Student: A phenylalanine on one strand of the target, a Bacillota transporter or perhaps one domain of it, has a helix of our 94-residue minibinder resting against it.

The target is MGFIPQQGPTSPPPSYVPQMSPYAVDLGTISGCLDQYTFIWLNNGDSFWFYLTFVGRTSILGYRFFGGRWNPYTVNLREIISFSCY

The starting binder is MSEKEVIEFMDRVVKEAEELYRKNKGSPNYLALILYLMDKYAPKDIIEVLIEPIRYEDGYIYYTLRVVYNDNGEEKEVYRRYKMKLLSEDDLNQ

Structure prediction before any mutation:
Amino acid sequence: MGFIPQQGPTSPPPSYVPQMSPYAVDLGTISGCLDQYTFIWLNNGDSFWFYLTFVGRTSILGYRFFGGRWNPYTVNLREIISFSCY
Amino acid sequence: MSEKEVIEFMDRVVKEAEELYRKNKGSPNYLALILYLMDKYAPKDIIEVLIEPIRYEDGYIYYTLRVVYNDNGEEKEVYRRYKMKLLSEDDLNQ
């Protein structure tokens, strides 16, 4: 007997780290990364692969890759300085 | 808004999100329903919503809902911990 888990993608993220764009990024366009691997840079210096599943008014929902797996995670939109998706 | 009013709103959103989650057989994602309902119904004094941490254990999702709100011109934060039993494959095969 199993449960319907809140599962992330079946594959780990790309092994490379993208270069952050030298140009300003419009966060209003982040919904174009829905259902994609999305690399996120935060204003506190953190950066990580994220799998984007929902864009809210103040935060995004998805999965962050750490500990060898995708973990459910939300990110505050005002902390994001840049993103890049495929 | 007072802290009590915010907590009551948070509890209502969580309850409605669970009802929609079960009614729609686990689609869409439960946490997405919480954020959607917050976006749709939050009073203007609700400033930010974040769900962190989130963990799955023994068929439950455990999470903390964090809300920044305005209380008579002062910005405050409240959090509440919740859990919900996830639907199983048996639940979906009825």
């Amino acid at each position: 007997m199993g449960f319907i888990p809140q599962q992330g993608p079946t594959s780990p993220p790309p092994s490379y780290v993208p270069q952050m764009s030298p140009y300003a990024v419009d966060l209003g366009t982040i919904s174009g990364c829905l259902d994609q691997y999305t690399f996120i840079w935060l204003n506190n210096g953190d950066s990580f692969w994220f799998y984007l599943t929902f864009v809210g008014r103040t935060s995004i929902l998805g999965y962050r890759f750490f500990g060898g797996r995708w973990n459910p995670y939300t990110v505050n939109l005002r902390e994001i300085i840049s993103f890049s998706c495929y | 808004m007072s802290e009590k009013e915010v907590i009551e709103f948070m509890d209502r959103v969580v309850k409605e999100a669970e009802e929609l989650y079960r009614k729609n057989k686990g689609s869409p994602n439960y946490l997405a329903l919480i954020l959607y309902l917050m976006d749709k119904y939050a009073p203007k004094d609700i400033i930010e919503v974040l769900i962190e941490p989130i963990r799955y254990e023994d068929g439950y999702i455990y999470y903390t809902l964090r809300v920044v709100y305005n209380d008579n011109g002062e910005e405050k934060e409240v959090y509440r911990r919740y859990k919900m039993k996830l639907l199983s494959e048996d639940d979906l095969n009825q």

How do they meet?

Tutor: All structures and outcomes here are computed, and none is measured. That residue is target Phe54, covered by binder Ala32, Leu35 and Tyr36 of the second helix. The binder's first strand makes backbone hydrogen bonds to target Thr58, Ser59 and Thr74, while its tail follows the target's N-terminal loop.

Student: Should I expect serine 88 to threonine to boost binding?

Tutor: No, expect no real change in predicted binding. This tail serine packs against target Phe3, whereas threonine only grazes Gly2. We keep the starting design.

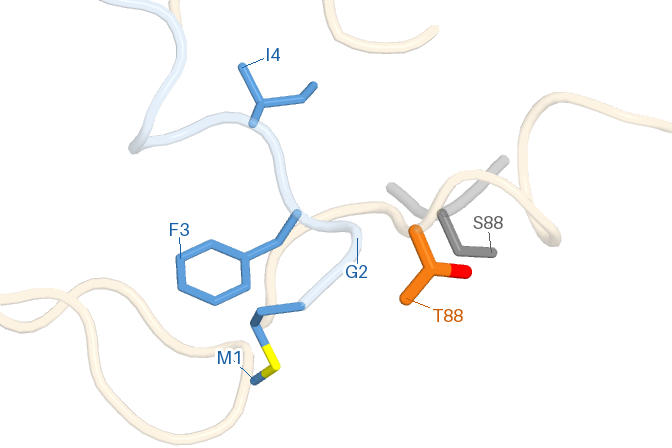
Serine 88 to threonine near target Gly2 and Phe3, with the old side chain gray, the new one orange and target residues blue. In every panel, a dashed line is a polar contact in that particular model; the text goes by what most predictions agree on, which may be fewer bonds.

Student: Is the mutant with alanine 32 to tyrosine, isoleucine 47 to tyrosine and isoleucine 51 to histidine predicted to bind more strongly?

Tutor: No, far more weakly, with no reliable pose. Ala32 sits against target Phe54, Ile47 brushes Arg57 and Thr58, and Ile51 bonds to Thr74 through its backbone. The rings may crowd the interface, but I cannot single one out.

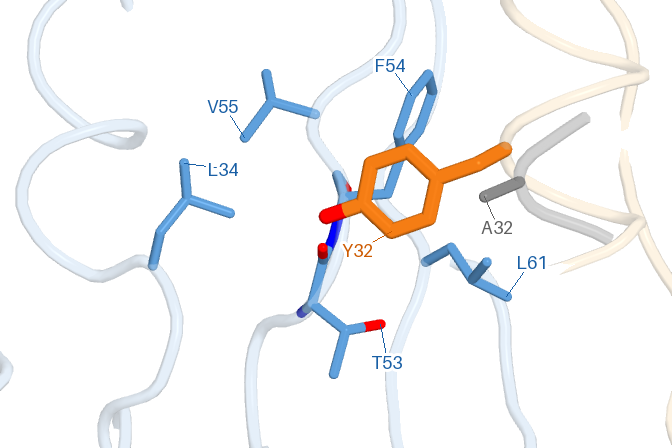
Alanine 32 to tyrosine, laid onto the earlier pose, near target Thr53, Phe54 and Leu61.

Student: True or false: asparagine 29 to glutamate strengthens binding.

Tutor: True, predicted binding improves. The loop asparagine hydrogen-bonds to target Gln6. Glutamate packs against Gln6 and Leu61 and hydrogen-bonds to Thr53, probably thanks to its longer reach. Binder Asp39 also gains a backbone hydrogen bond to target Arg57. This becomes the current lead.

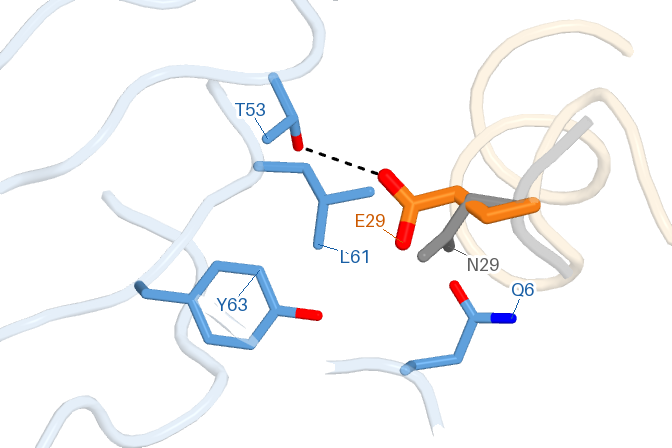
Asparagine 29 to glutamate among target Gln6, Thr53 and Leu61.

Student: How does glutamate 29 to aspartate, with glutamate 48 to valine and glutamate 52 to proline, compare with the current lead?

Tutor: It falls far short in predicted affinity, and its placement is uncertain. Aspartate may not reach target Thr53, and valine cannot keep Glu48's salt bridge to Arg78. Glu52 only skims target Tyr73 and Thr74, but proline could distort its strand. Any of these might contribute.

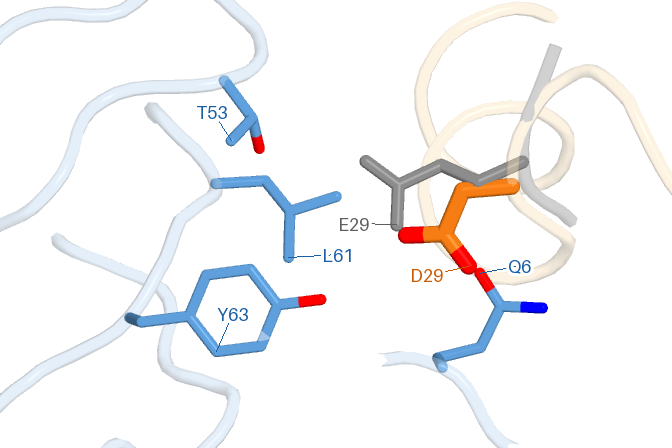
Glutamate 29 to aspartate near target Gln6, Thr53 and Leu61.

Student: Are glutamate 29 to arginine, leucine 50 to phenylalanine and isoleucine 54 to valine likely to strengthen binding?

Tutor: No, they probably weaken it greatly, and no dependable pose emerges. The charge beside target Thr53 reverses, a ring replaces the leucine lying on Thr74, Val75 and Asn76, and the side chain against Pro72 and Tyr73 shrinks. Their effects cannot be separated here.

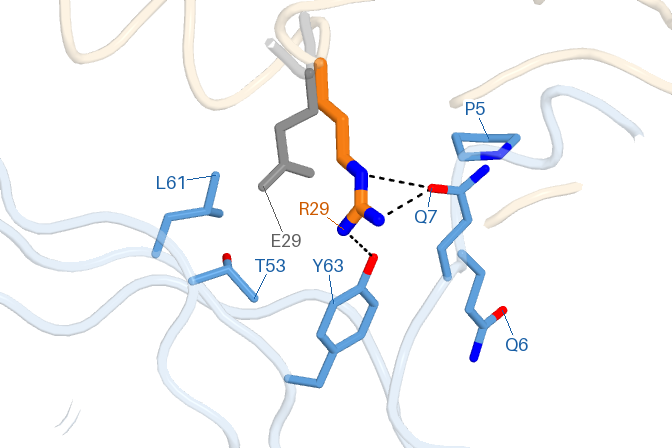
Glutamate 29 to arginine near target Gln6, Thr53 and Leu61.

Student: Is the binder improved by isoleucine 51 to valine?

Tutor: It appears not; predicted binding worsens sharply, leaving no trustworthy pose. Ile51 packs on target Thr74 and bonds to it through the backbone. Valine could make that same bond, so I infer that the extra carbon matters for packing or for supporting the strand.

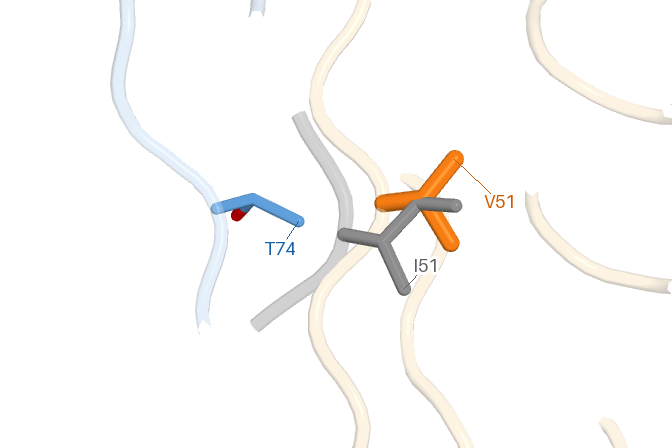
Isoleucine 51 to valine beside target Thr74.

Student: Should I expect a boost from tyrosine 36 to aspartate, leucine 50 to threonine and isoleucine 54 to phenylalanine?

Tutor: No, expect a steep predicted decline, with no settled pose. Smaller polar residues replace those covering target Phe54 and Thr74 to Asn76, and a ring arrives by Pro72. Lost hydrophobic packing is a plausible cause.

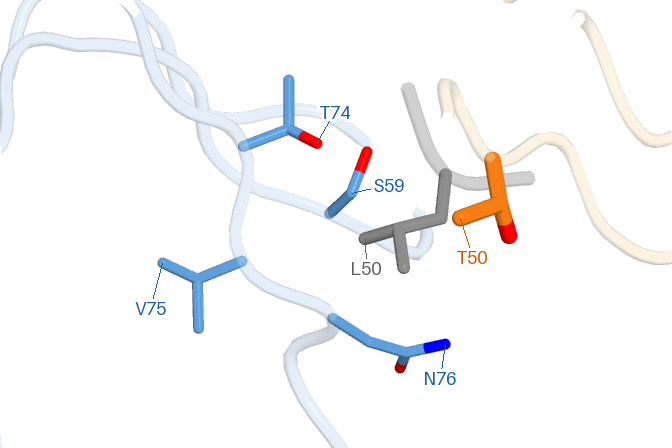
Leucine 50 to threonine near target Thr74, Val75 and Asn76.

Student: Is the glutamate 89 to leucine mutant predicted to bind more strongly?

Tutor: No, it appears comparable. Either residue in this last helix only grazes target Gly2. Binder Asp39 loses a backbone bond to target Arg57 without evident cost. The current lead stays.

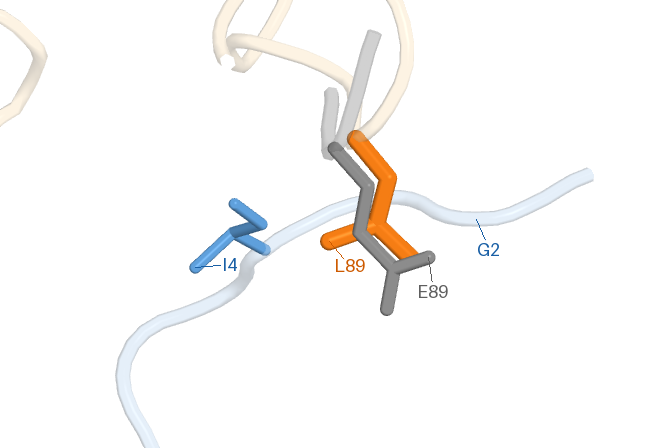
Glutamate 89 to leucine near target Gly2 and Ile4.

Student: True or false: leucine 50 to phenylalanine alone strengthens binding.

Tutor: False; predicted binding gets much weaker. Leucine packs along target Thr74, Val75 and Asn76, but the ring merely brushes Ser59, Thr74 and Asn76, suggesting a poor fit. Binder Asp39 loses a backbone bond to target Arg57, and a new salt bridge from binder Glu75 to target Arg78 does not compensate.

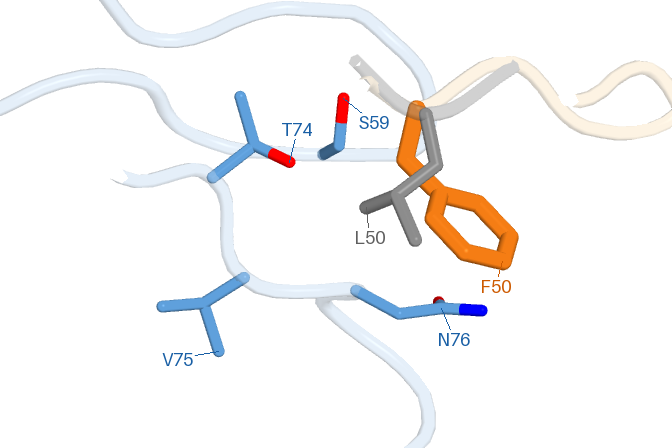
Leucine 50 to phenylalanine near target Ser59, Thr74 and Asn76.

Student: How does leucine 31 to methionine, with leucine 50 to isoleucine and leucine 86 to valine, compare with the current lead?

Tutor: Its predicted affinity falls far short, and it finds no convincing pose. These leucines pack on target Leu61, Thr74 to Asn76, and Phe3, respectively. Every replacement is hydrophobic, so shape may matter, though I cannot say at which position.

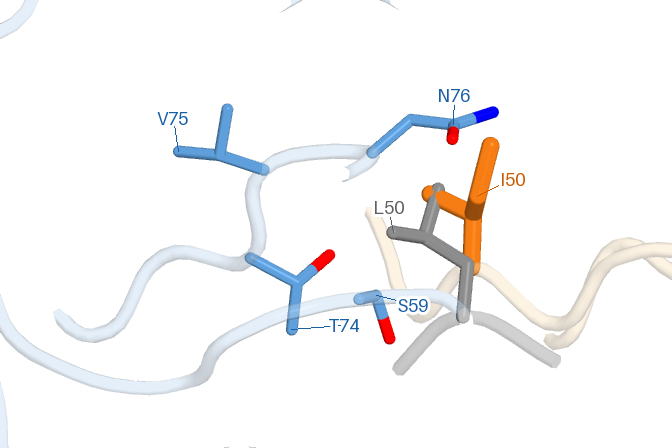
Leucine 50 to isoleucine near target Thr74, Val75 and Asn76.

Student: Is alanine 32 to leucine likely to strengthen binding?

Tutor: No, it probably weakens it. Leucine keeps the contact with target Phe54 and adds Leu61, but binder Glu29 loses its hold on Thr53 and Leu61. The added bulk seems to displace a useful neighbour.

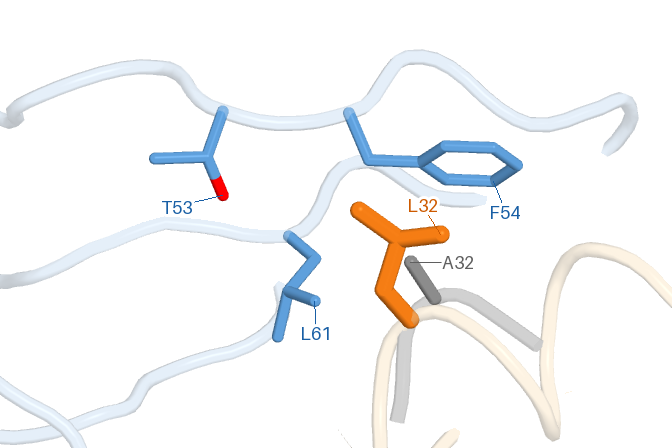
Alanine 32 to leucine near target Thr53, Phe54 and Leu61.

Student: Is the binder improved by glutamate 48 to valine alone?

Tutor: It appears so in the prediction. Glutamate's hydrogen bond to target Asn76 and salt bridge to Arg78 give way to valine packing on both, while binder Glu75 pairs with Arg78 instead. Valine's preference for strands may help. Binder Glu29 slips off target Leu61, and Leu87 loses its backbone bond to target Ile4, yet this becomes the current lead.

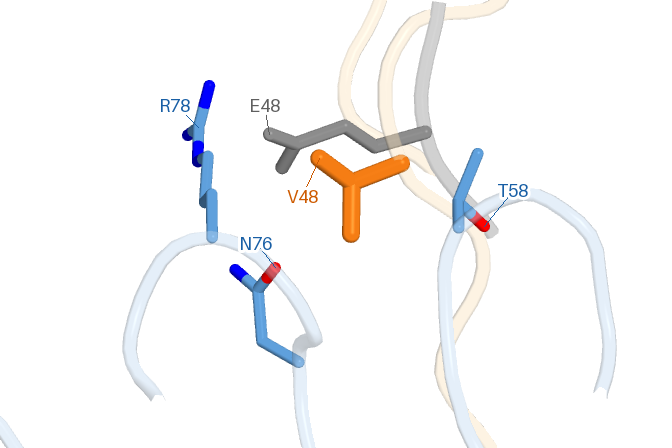
Glutamate 48 to valine near target Asn76 and Arg78.

Student: Should I expect valine 48 to threonine to boost binding?

Tutor: No, the prediction is about level. Threonine touches target Thr58, Asn76 and Arg78 only lightly, and binder Glu29 regains target Leu61. A similar branched, strand-friendly shape may be enough. Valine stays.

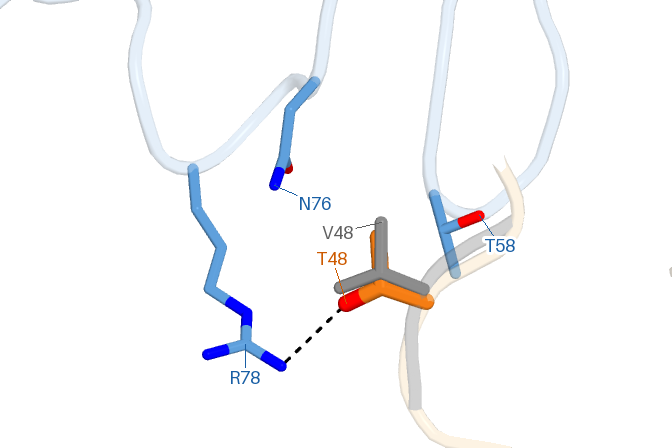
Valine 48 to threonine near target Thr58, Asn76 and Arg78.

Student: Is the leucine 92 to isoleucine mutant predicted to bind more strongly?

Tutor: No, it appears comparable. In the current lead, this leucine packs on target Phe3. Isoleucine makes no lasting contact, so that packing seems dispensable. We keep leucine.

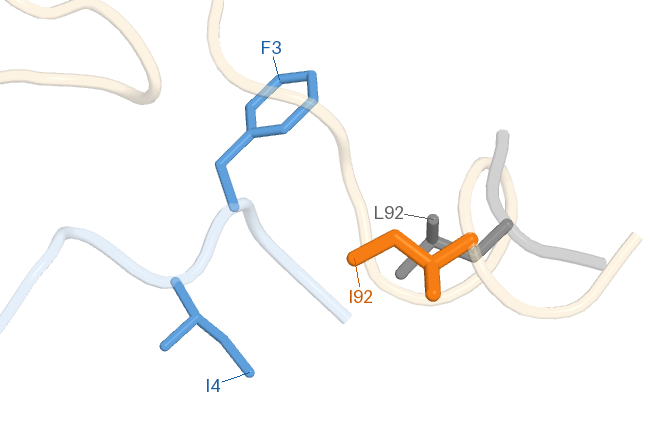
Leucine 92 to isoleucine near target Phe3 and Ile4.

Student: True or false: glutamate 3 to lysine, valine 68 to glutamate and serine 88 to threonine together strengthen binding.

Tutor: True, predicted binding improves, and all are carried into the current lead. Position 3 stays clear of the target, and Thr88 packs on target Phe3 as serine does. Position 68, on the second strand, goes from no steady contact to a salt bridge with target Arg78. Binder Leu87 and Glu89 gain backbone bonds to target Ile4 and Gly2, and Glu29 regains Leu61. The salt bridge is an appealing explanation, but no mutant isolates it.

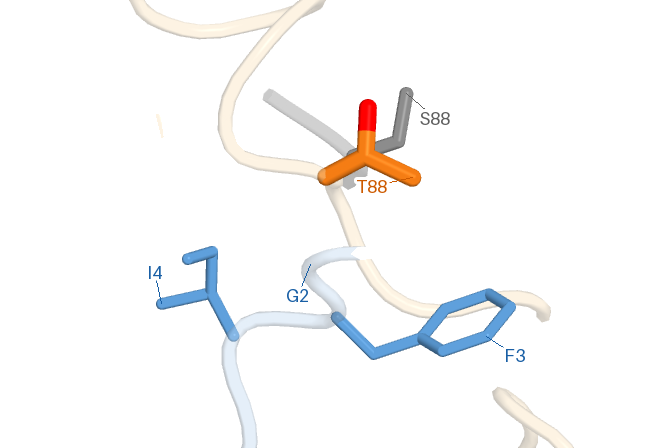
Serine 88 to threonine near target Gly2, Phe3 and Ile4.

Student: How does glutamate 57 to alanine compare with the current lead?

Tutor: It matches it closely in predicted affinity. Neither residue at this first-strand position steadily contacts the target, and glutamate stays.

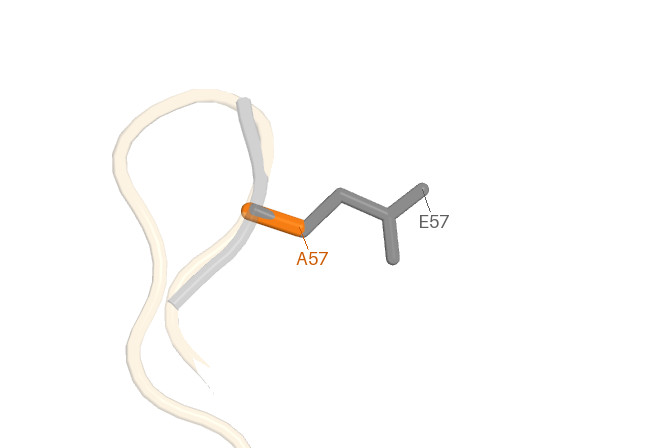
Glutamate 57 to alanine, with no target residue close enough to draw.

Student: Is arginine 80 to lysine likely to strengthen binding?

Tutor: No, it is probably neutral. This third-strand substitution preserves the charge, and neither side chain engages the target. Arginine stays.

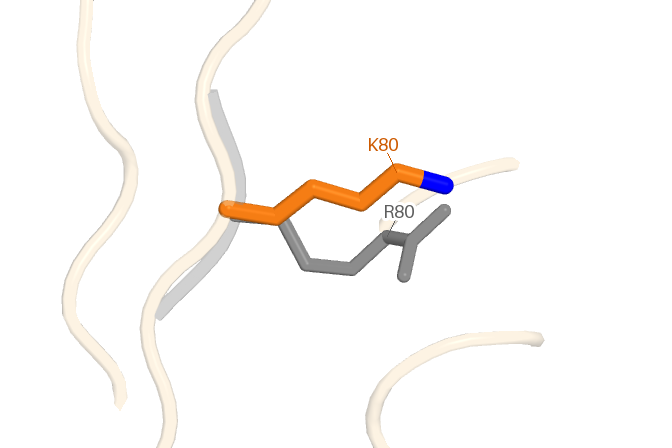
Arginine 80 to lysine, with no target residue near enough to show.

Student: Is the binder improved by glutamate 29 to tyrosine, isoleucine 54 to phenylalanine and leucine 87 to phenylalanine?

Tutor: It appears not; predicted binding worsens greatly, and the pose is unresolved. Rings replace the glutamate bonded to target Thr53, the isoleucine on Pro72 and Tyr73, and the leucine whose backbone pairs with Ile4. Crowding is possible at any of them.

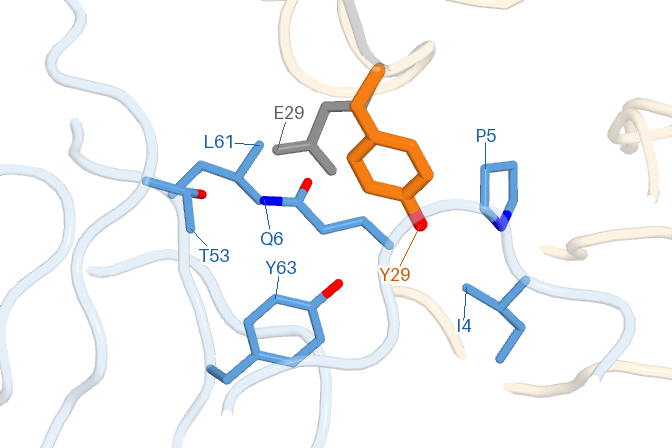
Glutamate 29 to tyrosine near target Gln6, Thr53 and Leu61.

Student: Which design is best overall?

Tutor: The one carrying Lys3, Glu29, Val48, Glu68 and Thr88. It is predicted to bind far better than the start, with a confidently modelled interface.

Its sequence is MSKKEVIEFMDRVVKEAEELYRKNKGSPEYLALILYLMDKYAPKDIIVVLIEPIRYEDGYIYYTLRVEYNDNGEEKEVYRRYKMKLLTEDDLNQ

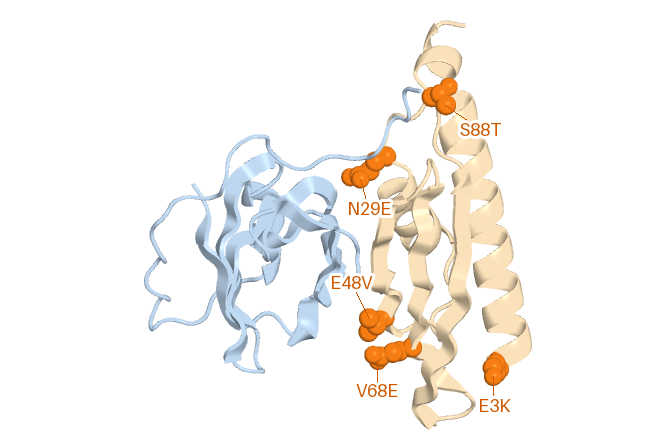
The final complex, with the target pale blue, the binder pale orange and side chains that differ from the start as orange spheres.

Student: What does this target want from a binder?

Tutor: The predictions favor a strand whose backbone at binder positions 49 and 51 bonds to target Thr58, Ser59 and Thr74, with leucine at 50 and isoleucine at 51. They favor a small Ala32 against target Phe54, alongside Leu35 and Tyr36, and glutamate at 29 reaching target Thr53. Near target Arg78, valine or threonine suits binder position 48, and an acid at 68 may help. Binder Leu31 on target Leu61 and Ile54 on Pro72 and Tyr73 also carry the interface, though neither is varied alone. The tail pairs with target Gly2 and Ile4 through its backbone and tolerates the single substitutions at 88, 89 and 92. The predictions argue against added bulk at 32, a ring at 50 and shortening the side chain at 51.